Biochemist: How does this starting minibinder sit on its target, a bacterial dihydrodipicolinate synthase family protein?

Target: MTIGVSGDADAARGLNAGCDAWYSVIGGLFPEVALALTRAAQTGRAERAEQESQRLQPLWDLFAQHGGSLRVVAAAAARLGLTAPRNLPLPLRGLDAKERAQVATVIEDLQLHP

Starting design: DEEDEKKALKLARTQTSRLKKYLKKEGIDSDYKIKLTLKNGIATVKYTDKNFILTTLFVIKNGGFFISTVIILN

The predicted pose of the binder on its target:
């Protein structure tokens, strides 16, 4: 039986509790973060996995502030030059300029740029 | 559309580069496989090692993008 975790903020906890699948949002743009967290959980370093998740708390806070990860990840992709500035299918509203600046700050603070 | 596929492929190549950079930093030189494919407008990156599989799908359509990642532990 496969037991999965979704919600990136819960991934460390889910993997440490024995989930064997993670339906990841951050793994697409920041696969190194997803691998680091998964490797820590898989090698029995539960505290290290949770510490890695705690370092990402500013990103989880953005997800919570904006009703989930979709609009935040879209802003991150545009900030990183990977997509055009408007990159969500209508009628979805992207983040405004102030909100995009918050995402840019978090990307810089967490060293998520390439 | 062909332009959308090029954009999806750009995302997939960028993700592959980040994976390789991380693996090099961690001293992981072998014992993994990364496969990038483009089929039916979907760019897929599959990272595999003995411990887990990370699969990401990238789609661009009409200016919107979609990313889906699943990590499966072995």
């Amino acid at each position: 039986m496969t037991i999965g975790v979704s919600g990136d903020a819960d991934a460390a906890r889910g993997l440490n509790a024995g989930c064997d699948a993670w339906y990841s949002v951050i793994g697409g743009l920041f696969p190194e973060v997803a691998l680091a967290l998964t490797r820590a959980a898989q090698t029995g370093r539960a505290e290290r996995a949770e510490q890695e998740s705690q370092r990402l708390q500013p990103l989880w806070d953005l997800f919570a502030q904006h009703g989930g990860s979709l609009r935040v990840v879209a802003a991150a992709a545009a900030r990183l030059g990977l997509t055009a500035p408007r990159n969500l299918p209508l009628p979805l509203r992207g983040l405004d300029a102030k909100e995009r600046a918050q995402v840019a700050t978090v990307i810089e603070d967490l060293q998520l740029h390439p | 559309d062909e332009e959308d596929e090029k954009k999806a492929l750009k995302l997939a190549r960028t993700q592959t580069s980040r994976l390789k950079k991380y693996l090099k930093k961690e001293g992981i030189d072998s014992d993994y496989k990364i496969k990038l494919t483009l089929k039916n407008g979907i760019a897929t990156v599959k990272y595999t090692d003995k411990n887990f599989i990370l699969t990401t799908l990238f789609v661009i359509k009409n200016g919107g993008f979609f990313i889906s990642t699943v990590i499966i532990l072995n």

Structural biologist: The binder's fourth strand makes backbone hydrogen bonds with target Asp20, Trp22, Ser24 and Asn87. Its helix lies across target Leu82, Pro31 and Leu35. All structures and outcomes here are computed predictions, and real binding may differ.

Biochemist: What about mutating binder tyrosine 22 to valine and glycine 64 to threonine?

Structural biologist: Tyr22 touches target Glu32, Leu35 and Ala36 and hydrogen-bonds to Arg39; Gly64 grazes target Asn87 through Pro89. Predicted binding is much weaker. Thr64 settles against that loop, but Val22 reaches only Glu32, probably too short to cover the target helix.

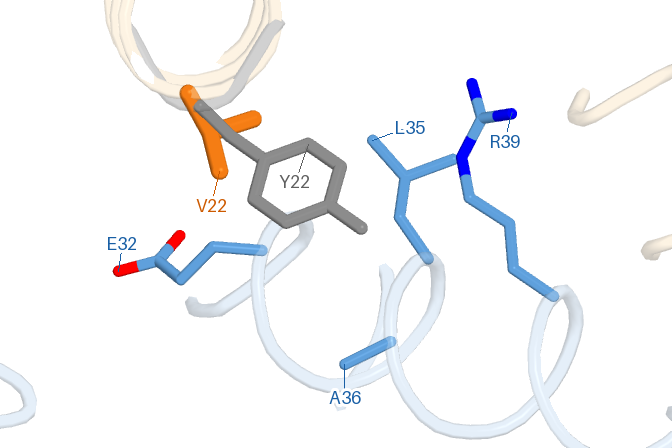
Tyrosine 22 to valine, old side chain gray and new orange, with target Glu32, Leu35, Ala36 and Arg39 blue. Dashes in these pictures mark polar contacts in a single prediction; a bond that most other predictions lack is treated as absent in the text.

Biochemist: And arginine 18 to alanine with isoleucine 28 to glutamate?

Structural biologist: Arg18 bonds to the target's Leu29 and Leu112 backbones and pairs with Glu32; Ile28 skims target Arg39. Predicted affinity decreases. Glu28 gains a salt bridge to Arg39, but binder Glu26 loses its own, and Ala18 cannot replace arginine's polar links, a plausible cost.

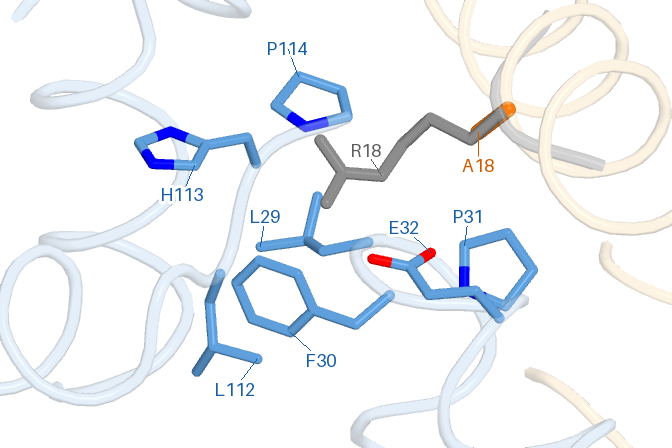
Arginine 18 to alanine, near target Leu29, Glu32 and Leu112.

Biochemist: Lysine 7 to tyrosine, with glycine 64 to alanine?

Structural biologist: Lys7 has no stable partner, and Gly64 only brushes the target loop. Predicted binding is improved, making this variant the current lead. Tyr7 covers target Leu82, Thr83 and Ala84, while Ala64 meets target Leu88 and Pro89. Either may help by burying more surface.

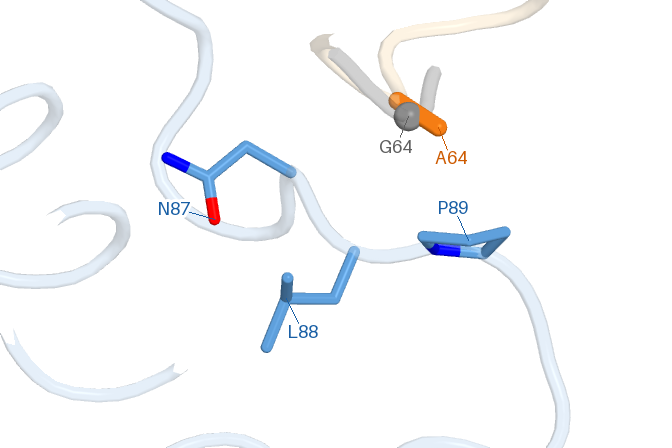
Glycine 64 to alanine, beside target Asn87, Leu88 and Pro89.

Biochemist: From there, glutamine 15 to leucine and phenylalanine 66 to methionine?

Structural biologist: Gln15 bonds to the target's Gly27 backbone, and Phe66 rests on target Pro89. Predicted affinity is lower. Leu15 touches target Gly28 and Pro31 but cannot make that bond, and Met66 loses contact. Both losses could matter.

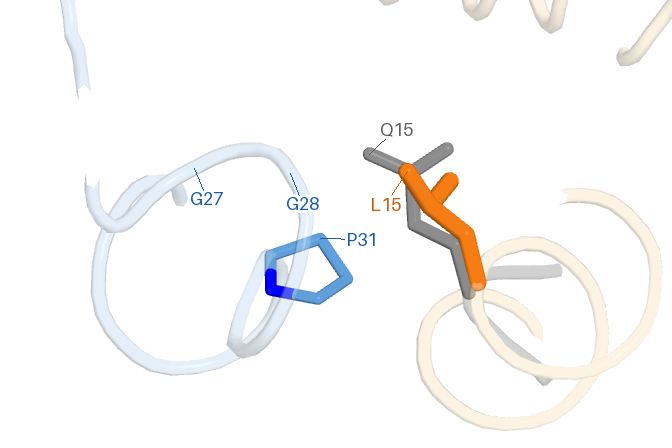
Glutamine 15 to leucine, with target Gly27, Gly28 and Pro31.

Biochemist: How about lysine 21 to arginine, tyrosine 22 to tryptophan and phenylalanine 58 to histidine?

Structural biologist: On the target, they respectively graze Pro114, cover the Leu35 helix and touch Gly28. The combination is predicted to be damaging. Arg21 stays peripheral and His58 bonds to Gly28, while Trp22 loses the hydrogen bond to target Arg39. Binder Gln15 and Arg18 each lose a bond too, perhaps because the helix shifts.

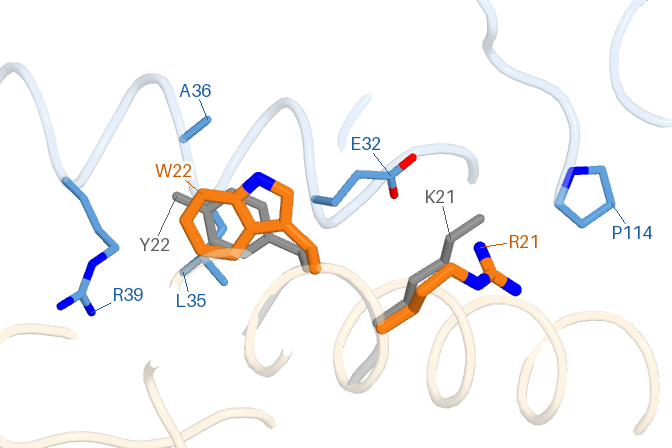
Tyrosine 22 to tryptophan and lysine 21 to arginine, near target Leu35, Arg39 and Pro114.

Biochemist: Tyrosine 22 to phenylalanine, plus leucine 73 to lysine?

Structural biologist: Tyr22 bonds to target Arg39; Leu73 touches target Leu15, Asp20, Thr38 and Gln42. Predicted binding is essentially unchanged, so the current lead stays. Phe22 loses only Arg39, and Lys73 retains only Asp20. The ring's packing and the strand's backbone bond may suffice.

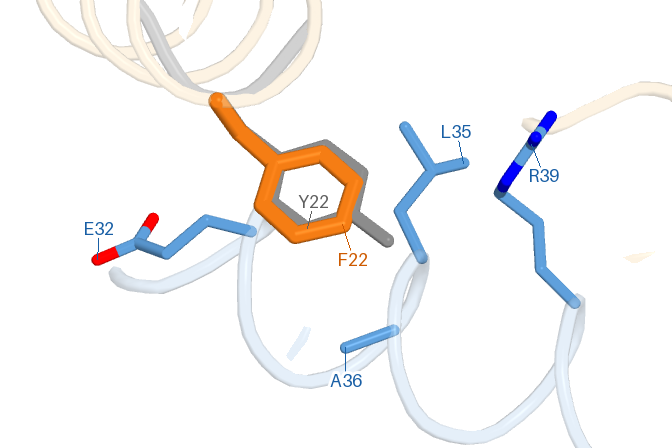
Tyrosine 22 to phenylalanine, beside target Glu32, Leu35 and Arg39.

Biochemist: What of arginine 18 to phenylalanine, tyrosine 22 to isoleucine and phenylalanine 65 to histidine?

Structural biologist: Arg18 holds its polar network, Tyr22 covers the target helix, and Phe65 nestles among target Val73, Ala74, Ala77 and Thr83. Predicted affinity decreases sharply. Phe18 makes no polar links, Ile22 misses target Ala36 and Arg39, and His65 packs against Ala74 alone, though it bonds to target Asn87. Eroding three patches together probably explains the large drop.

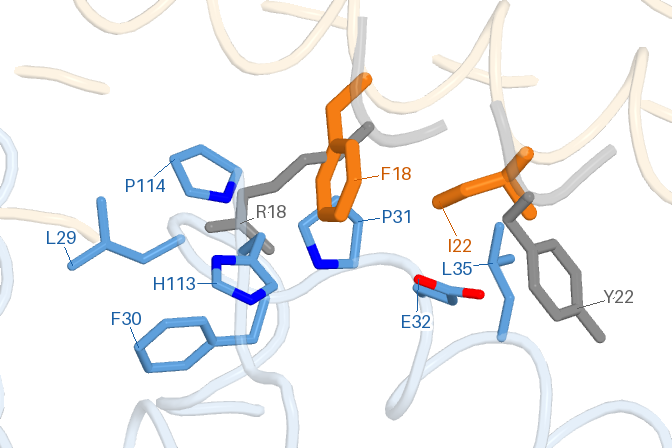
Arginine 18 to phenylalanine and tyrosine 22 to isoleucine, near target Pro31, Glu32 and Leu35.

Biochemist: And tyrosine 7 to phenylalanine with tyrosine 22 to phenylalanine?

Structural biologist: Tyr7 lies over target Leu82 through Ala84, and Tyr22 reaches target Arg39. Predicted binding is reduced. Phe7 keeps the same partners, while Phe22 again releases Arg39. Since Phe22 is tolerated alongside Lys73, the Tyr7 hydroxyl may matter, though the contacts don't show why.

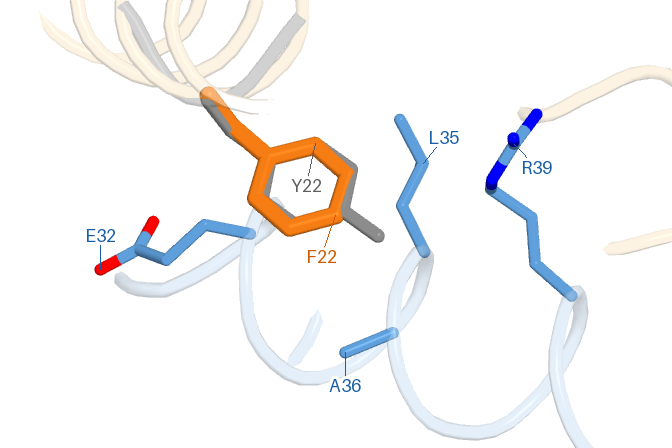
Tyrosine 22 to phenylalanine, with target Leu35, Ala36 and Arg39.

Biochemist: Glutamine 15 to asparagine, with asparagine 51 to leucine?

Structural biologist: Gln15 bonds to target Gly27, and Asn51's backbone to target Gln42. Predicted affinity increases, and this becomes the current lead. Asn15 bonds to the target's Gly28 backbone instead, Leu51 makes little contact, and binder Asp49 replaces Glu26 as target Arg39's partner. The shorter amide may suit the glycine loop, but neither mutation is isolated.

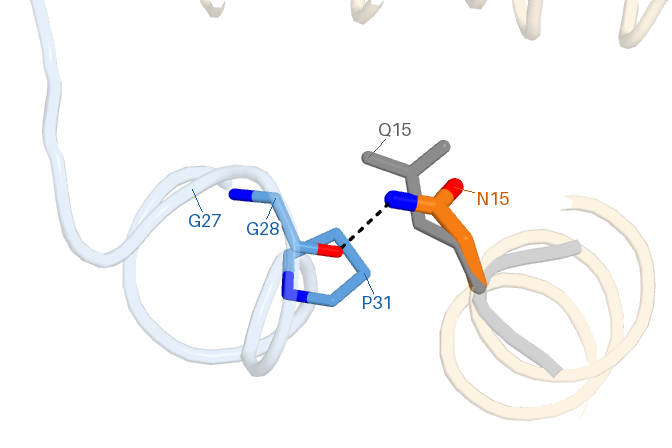
Glutamine 15 to asparagine, beside target Gly27, Gly28 and Pro31.

Biochemist: What about leucine 11 to valine, tyrosine 22 to valine and phenylalanine 52 to serine?

Structural biologist: Leu11 touches target Leu82, and both rings flank target Leu35. Predicted binding is weaker. Val11 keeps its contact, Val22 reaches only target Glu32, and Ser52 bonds to target Arg39. Uncovering the nonpolar Leu35 is the likely cost.

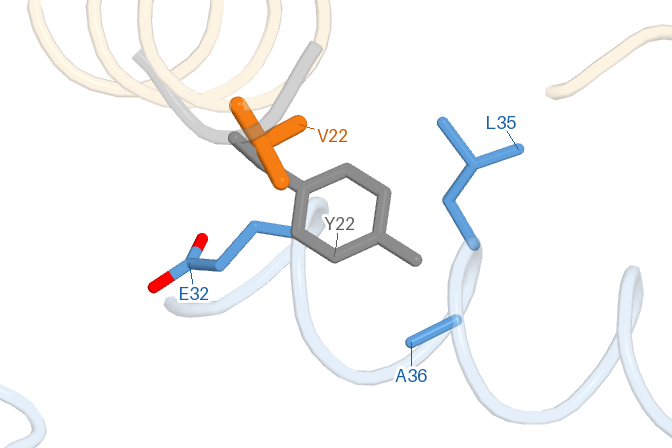
Tyrosine 22 to valine, near target Glu32, Leu35 and Ala36.

Biochemist: Lysine 10 to glutamate, leucine 23 to serine and leucine 73 to valine?

Structural biologist: Their target partners are, respectively, the Gly81 backbone and Leu82; Leu35; and Asp20 and Gln42. This variant has lower predicted affinity. Val73 preserves its contacts, so the cost probably lies in Ser23 leaving Leu35 or in Glu10, which cannot donate lysine's hydrogen bond.

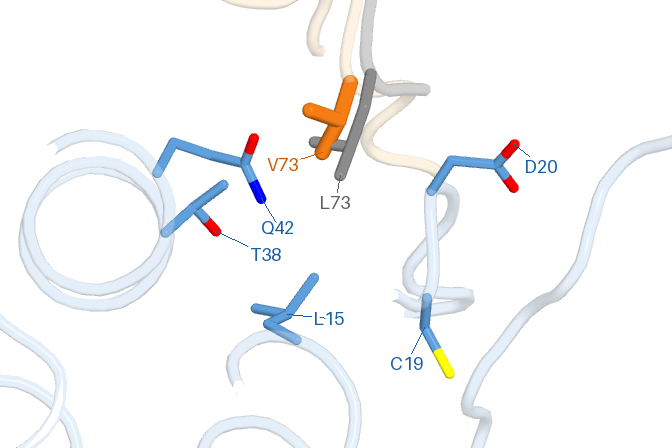
Leucine 73 to valine, with target Asp20, Thr38 and Gln42.

Biochemist: How about tyrosine 22 to valine, isoleucine 28 to threonine and phenylalanine 66 to leucine?

Structural biologist: These rest on the target's Leu35 patch, Arg39 and Pro89, in that order. Predicted binding is reduced. Thr28 bonds to Arg39, but Val22 keeps only target Glu32 and Leu66 disengages. Lost packing seems to outweigh new hydrogen bonds.

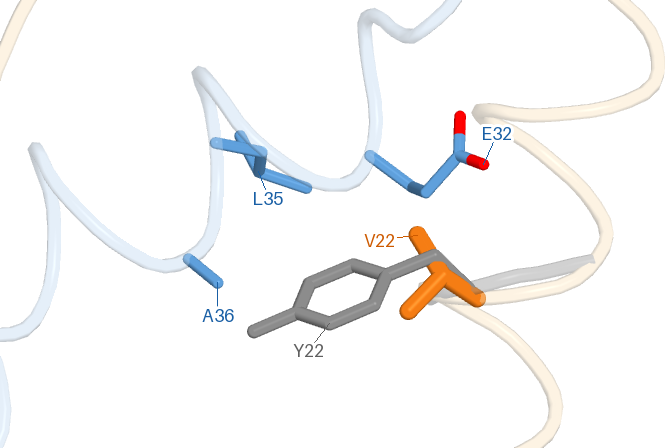
Tyrosine 22 to valine, beside target Glu32, Leu35 and Ala36.

Biochemist: Arginine 18 to methionine, glutamate 26 to glutamine and phenylalanine 65 to methionine?

Structural biologist: Arg18 and Glu26 form salt bridges with target Glu32 and Arg48, and Phe65 sits against target Val73. The set is predicted to be tolerated, without displacing the current lead. Both bridges vanish, but Met18 lies along target Phe30, Pro31 and Pro114, and Met65 fills the ring's place. Long, flexible nonpolar chains may compensate.

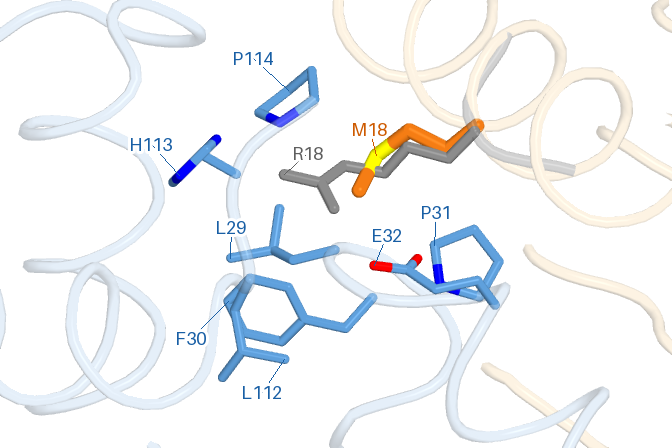
Arginine 18 to methionine, near target Phe30, Pro31, Glu32 and Pro114.

Biochemist: And lysine 21 to asparagine, phenylalanine 52 to tyrosine and phenylalanine 65 to glycine?

Structural biologist: Lys21 skims target Pro114, Phe52 covers target Leu35, Thr38 and Arg39, and Phe65 occupies the target's Val73 pocket. Predicted affinity decreases. Asn21 has no partner, Tyr52 adds target Gln42, and Gly65 keeps only its backbone bond. The emptied pocket is the likeliest cause.

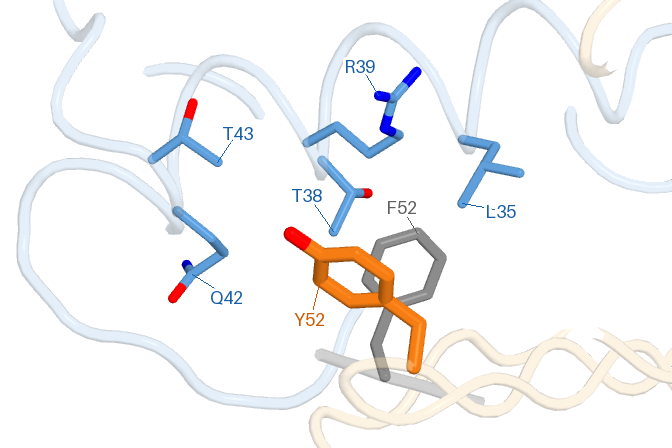
Phenylalanine 52 to tyrosine, with target Leu35, Thr38, Arg39 and Gln42.

Biochemist: Leucine 11 to tyrosine, with phenylalanine 65 to methionine?

Structural biologist: Leu11 leans on target Leu82, and Phe65 fills that pocket. Predicted binding is about unchanged, and neither mutation is kept. Tyr11 trades Leu82 for a bond to target Gly28, while Met65 touches target Val73, Ala77 and Thr83, apparently an even exchange.

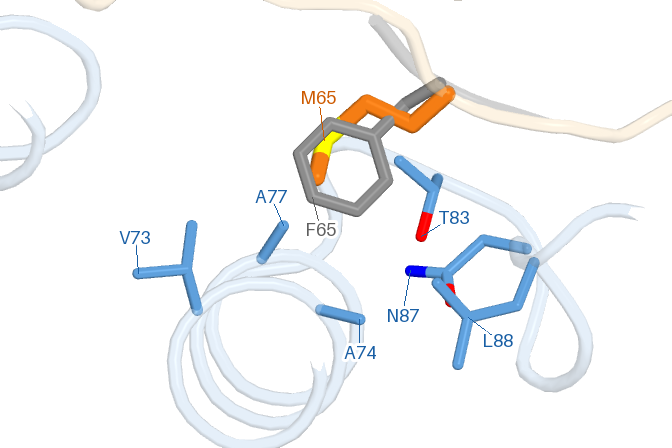
Phenylalanine 65 to methionine, among target Val73, Ala77 and Thr83.

Biochemist: What about phenylalanine 52 to tyrosine and leucine 54 to arginine?

Structural biologist: Phe52 covers target Leu35, while Leu54 brushes target Pro31, Ala34 and Leu35. The pair is predicted to be damaging. Neither new residue holds a contact. Tyr52 does pack when Leu54 is present, so arginine's charge and bulk may disrupt this nonpolar patch.

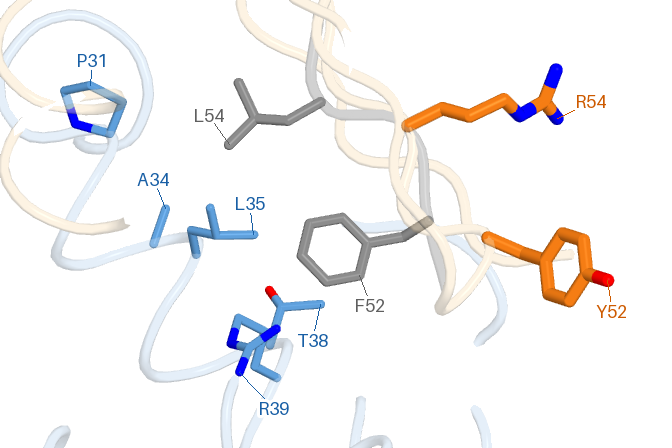
Phenylalanine 52 to tyrosine and leucine 54 to arginine, near target Pro31, Ala34 and Leu35.

Biochemist: Tyrosine 22 to phenylalanine, phenylalanine 52 to valine and phenylalanine 65 to leucine?

Structural biologist: The first two flank target Leu35; Phe65 touches target Val73, Ala74, Thr83 and Asn87. Predicted binding is stronger, and all three enter the current lead. Phe22 keeps its partners, Val52 holds target Leu35 and Thr38, and Leu65 retains Thr83 and the Asn87 backbone bond. Binder Ile71 gains Thr38, but contacts shrink overall and don't readily explain the gain.

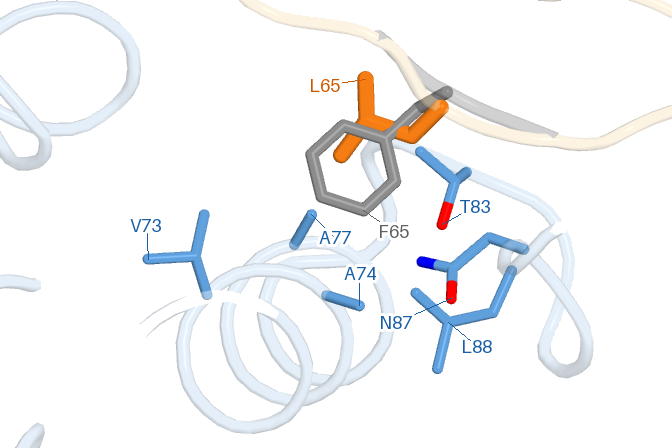
Phenylalanine 65 to leucine, beside target Val73, Thr83 and Asn87.

Biochemist: And threonine 14 to isoleucine with leucine 65 to tyrosine?

Structural biologist: Thr14 touches target Leu82 and Pro114; Leu65 touches target Thr83. Predicted affinity is lower. Ile14 loses Pro114, while Tyr65 bonds to the target's Leu70 and Ala74 backbones. Burying a hydroxyl may cost more than those bonds repay, or Ile14 may fit poorly.

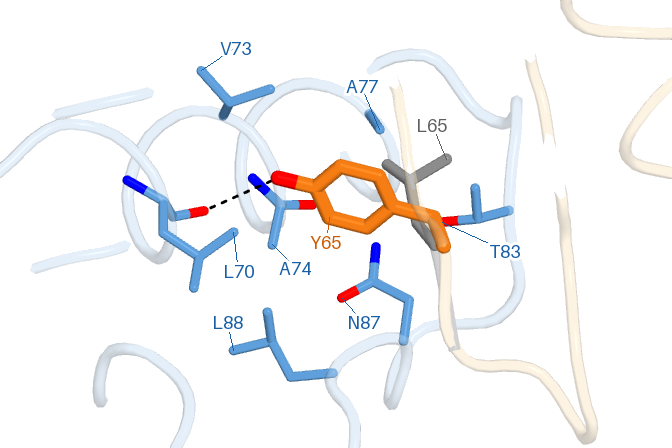
Leucine 65 to tyrosine, with target Leu70, Val73 and Ala74.

Biochemist: Threonine 56 to lysine, plus isoleucine 71 to arginine?

Structural biologist: Thr56 touches target Gly28; Ile71 pairs backbones with target Trp22 and packs against it and Thr38. Predicted binding is greatly reduced. Lys56 bonds to target Ser24, but Arg71 nearly disengages, and binder Thr69 loses its backbone bond to Ser24. The long, charged side chains probably loosen the strand pairing.

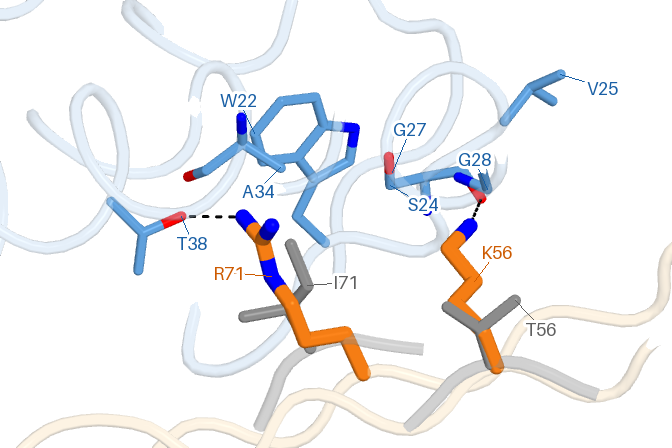
Isoleucine 71 to arginine and threonine 56 to lysine, near target Trp22, Ser24, Gly28 and Thr38.

Biochemist: Which design comes out best overall?

Structural biologist: The one carrying Tyr7, Asn15, Phe22, Leu51, Val52, Ala64 and Leu65, whose predicted binding is much stronger than the starting design's.

Final design: DEEDEKYALKLARTNTSRLKKFLKKEGIDSDYKIKLTLKNGIATVKYTDKLVILTTLFVIKNGALFISTVIILN

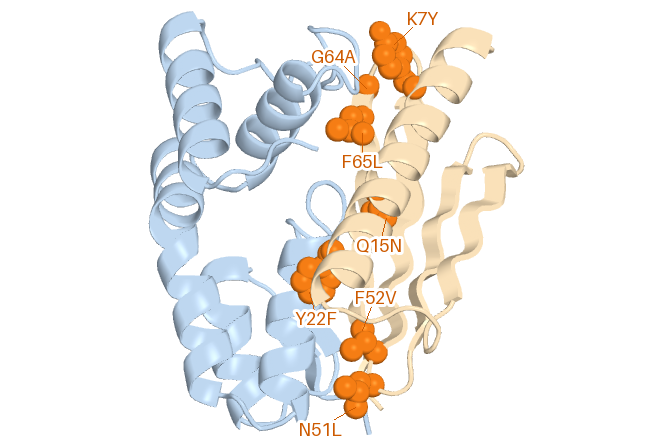
The final complex, target pale blue and binder pale orange, with side chains changed from the start as orange spheres.

Biochemist: So what does this target want from a binder?

Structural biologist: The predictions favor an intact strand, with binder positions 69, 71 and 73 paired to target Ser24, Trp22 and Asp20, and a nonpolar side chain at 71. Binder position 65 suits leucine, phenylalanine or methionine, with Ala64 and Phe66 against target Pro89.

On the binder helix, they favor Tyr7 and Lys10 near target Leu82, a short amide at 15, and arginine or perhaps methionine at 18. Phenylalanine or tyrosine at 22 and a nonpolar residue at 52 cover target Leu35, while a hydrogen bond from 22 to target Arg39 looks dispensable.

Because the mutations come in groups, these preferences are inferences. With that caution, the predictions argue against short side chains at binder positions 18 and 22, glycine or polar rings at 65, glutamate at 10, and positive charges at 54, 56 or 71.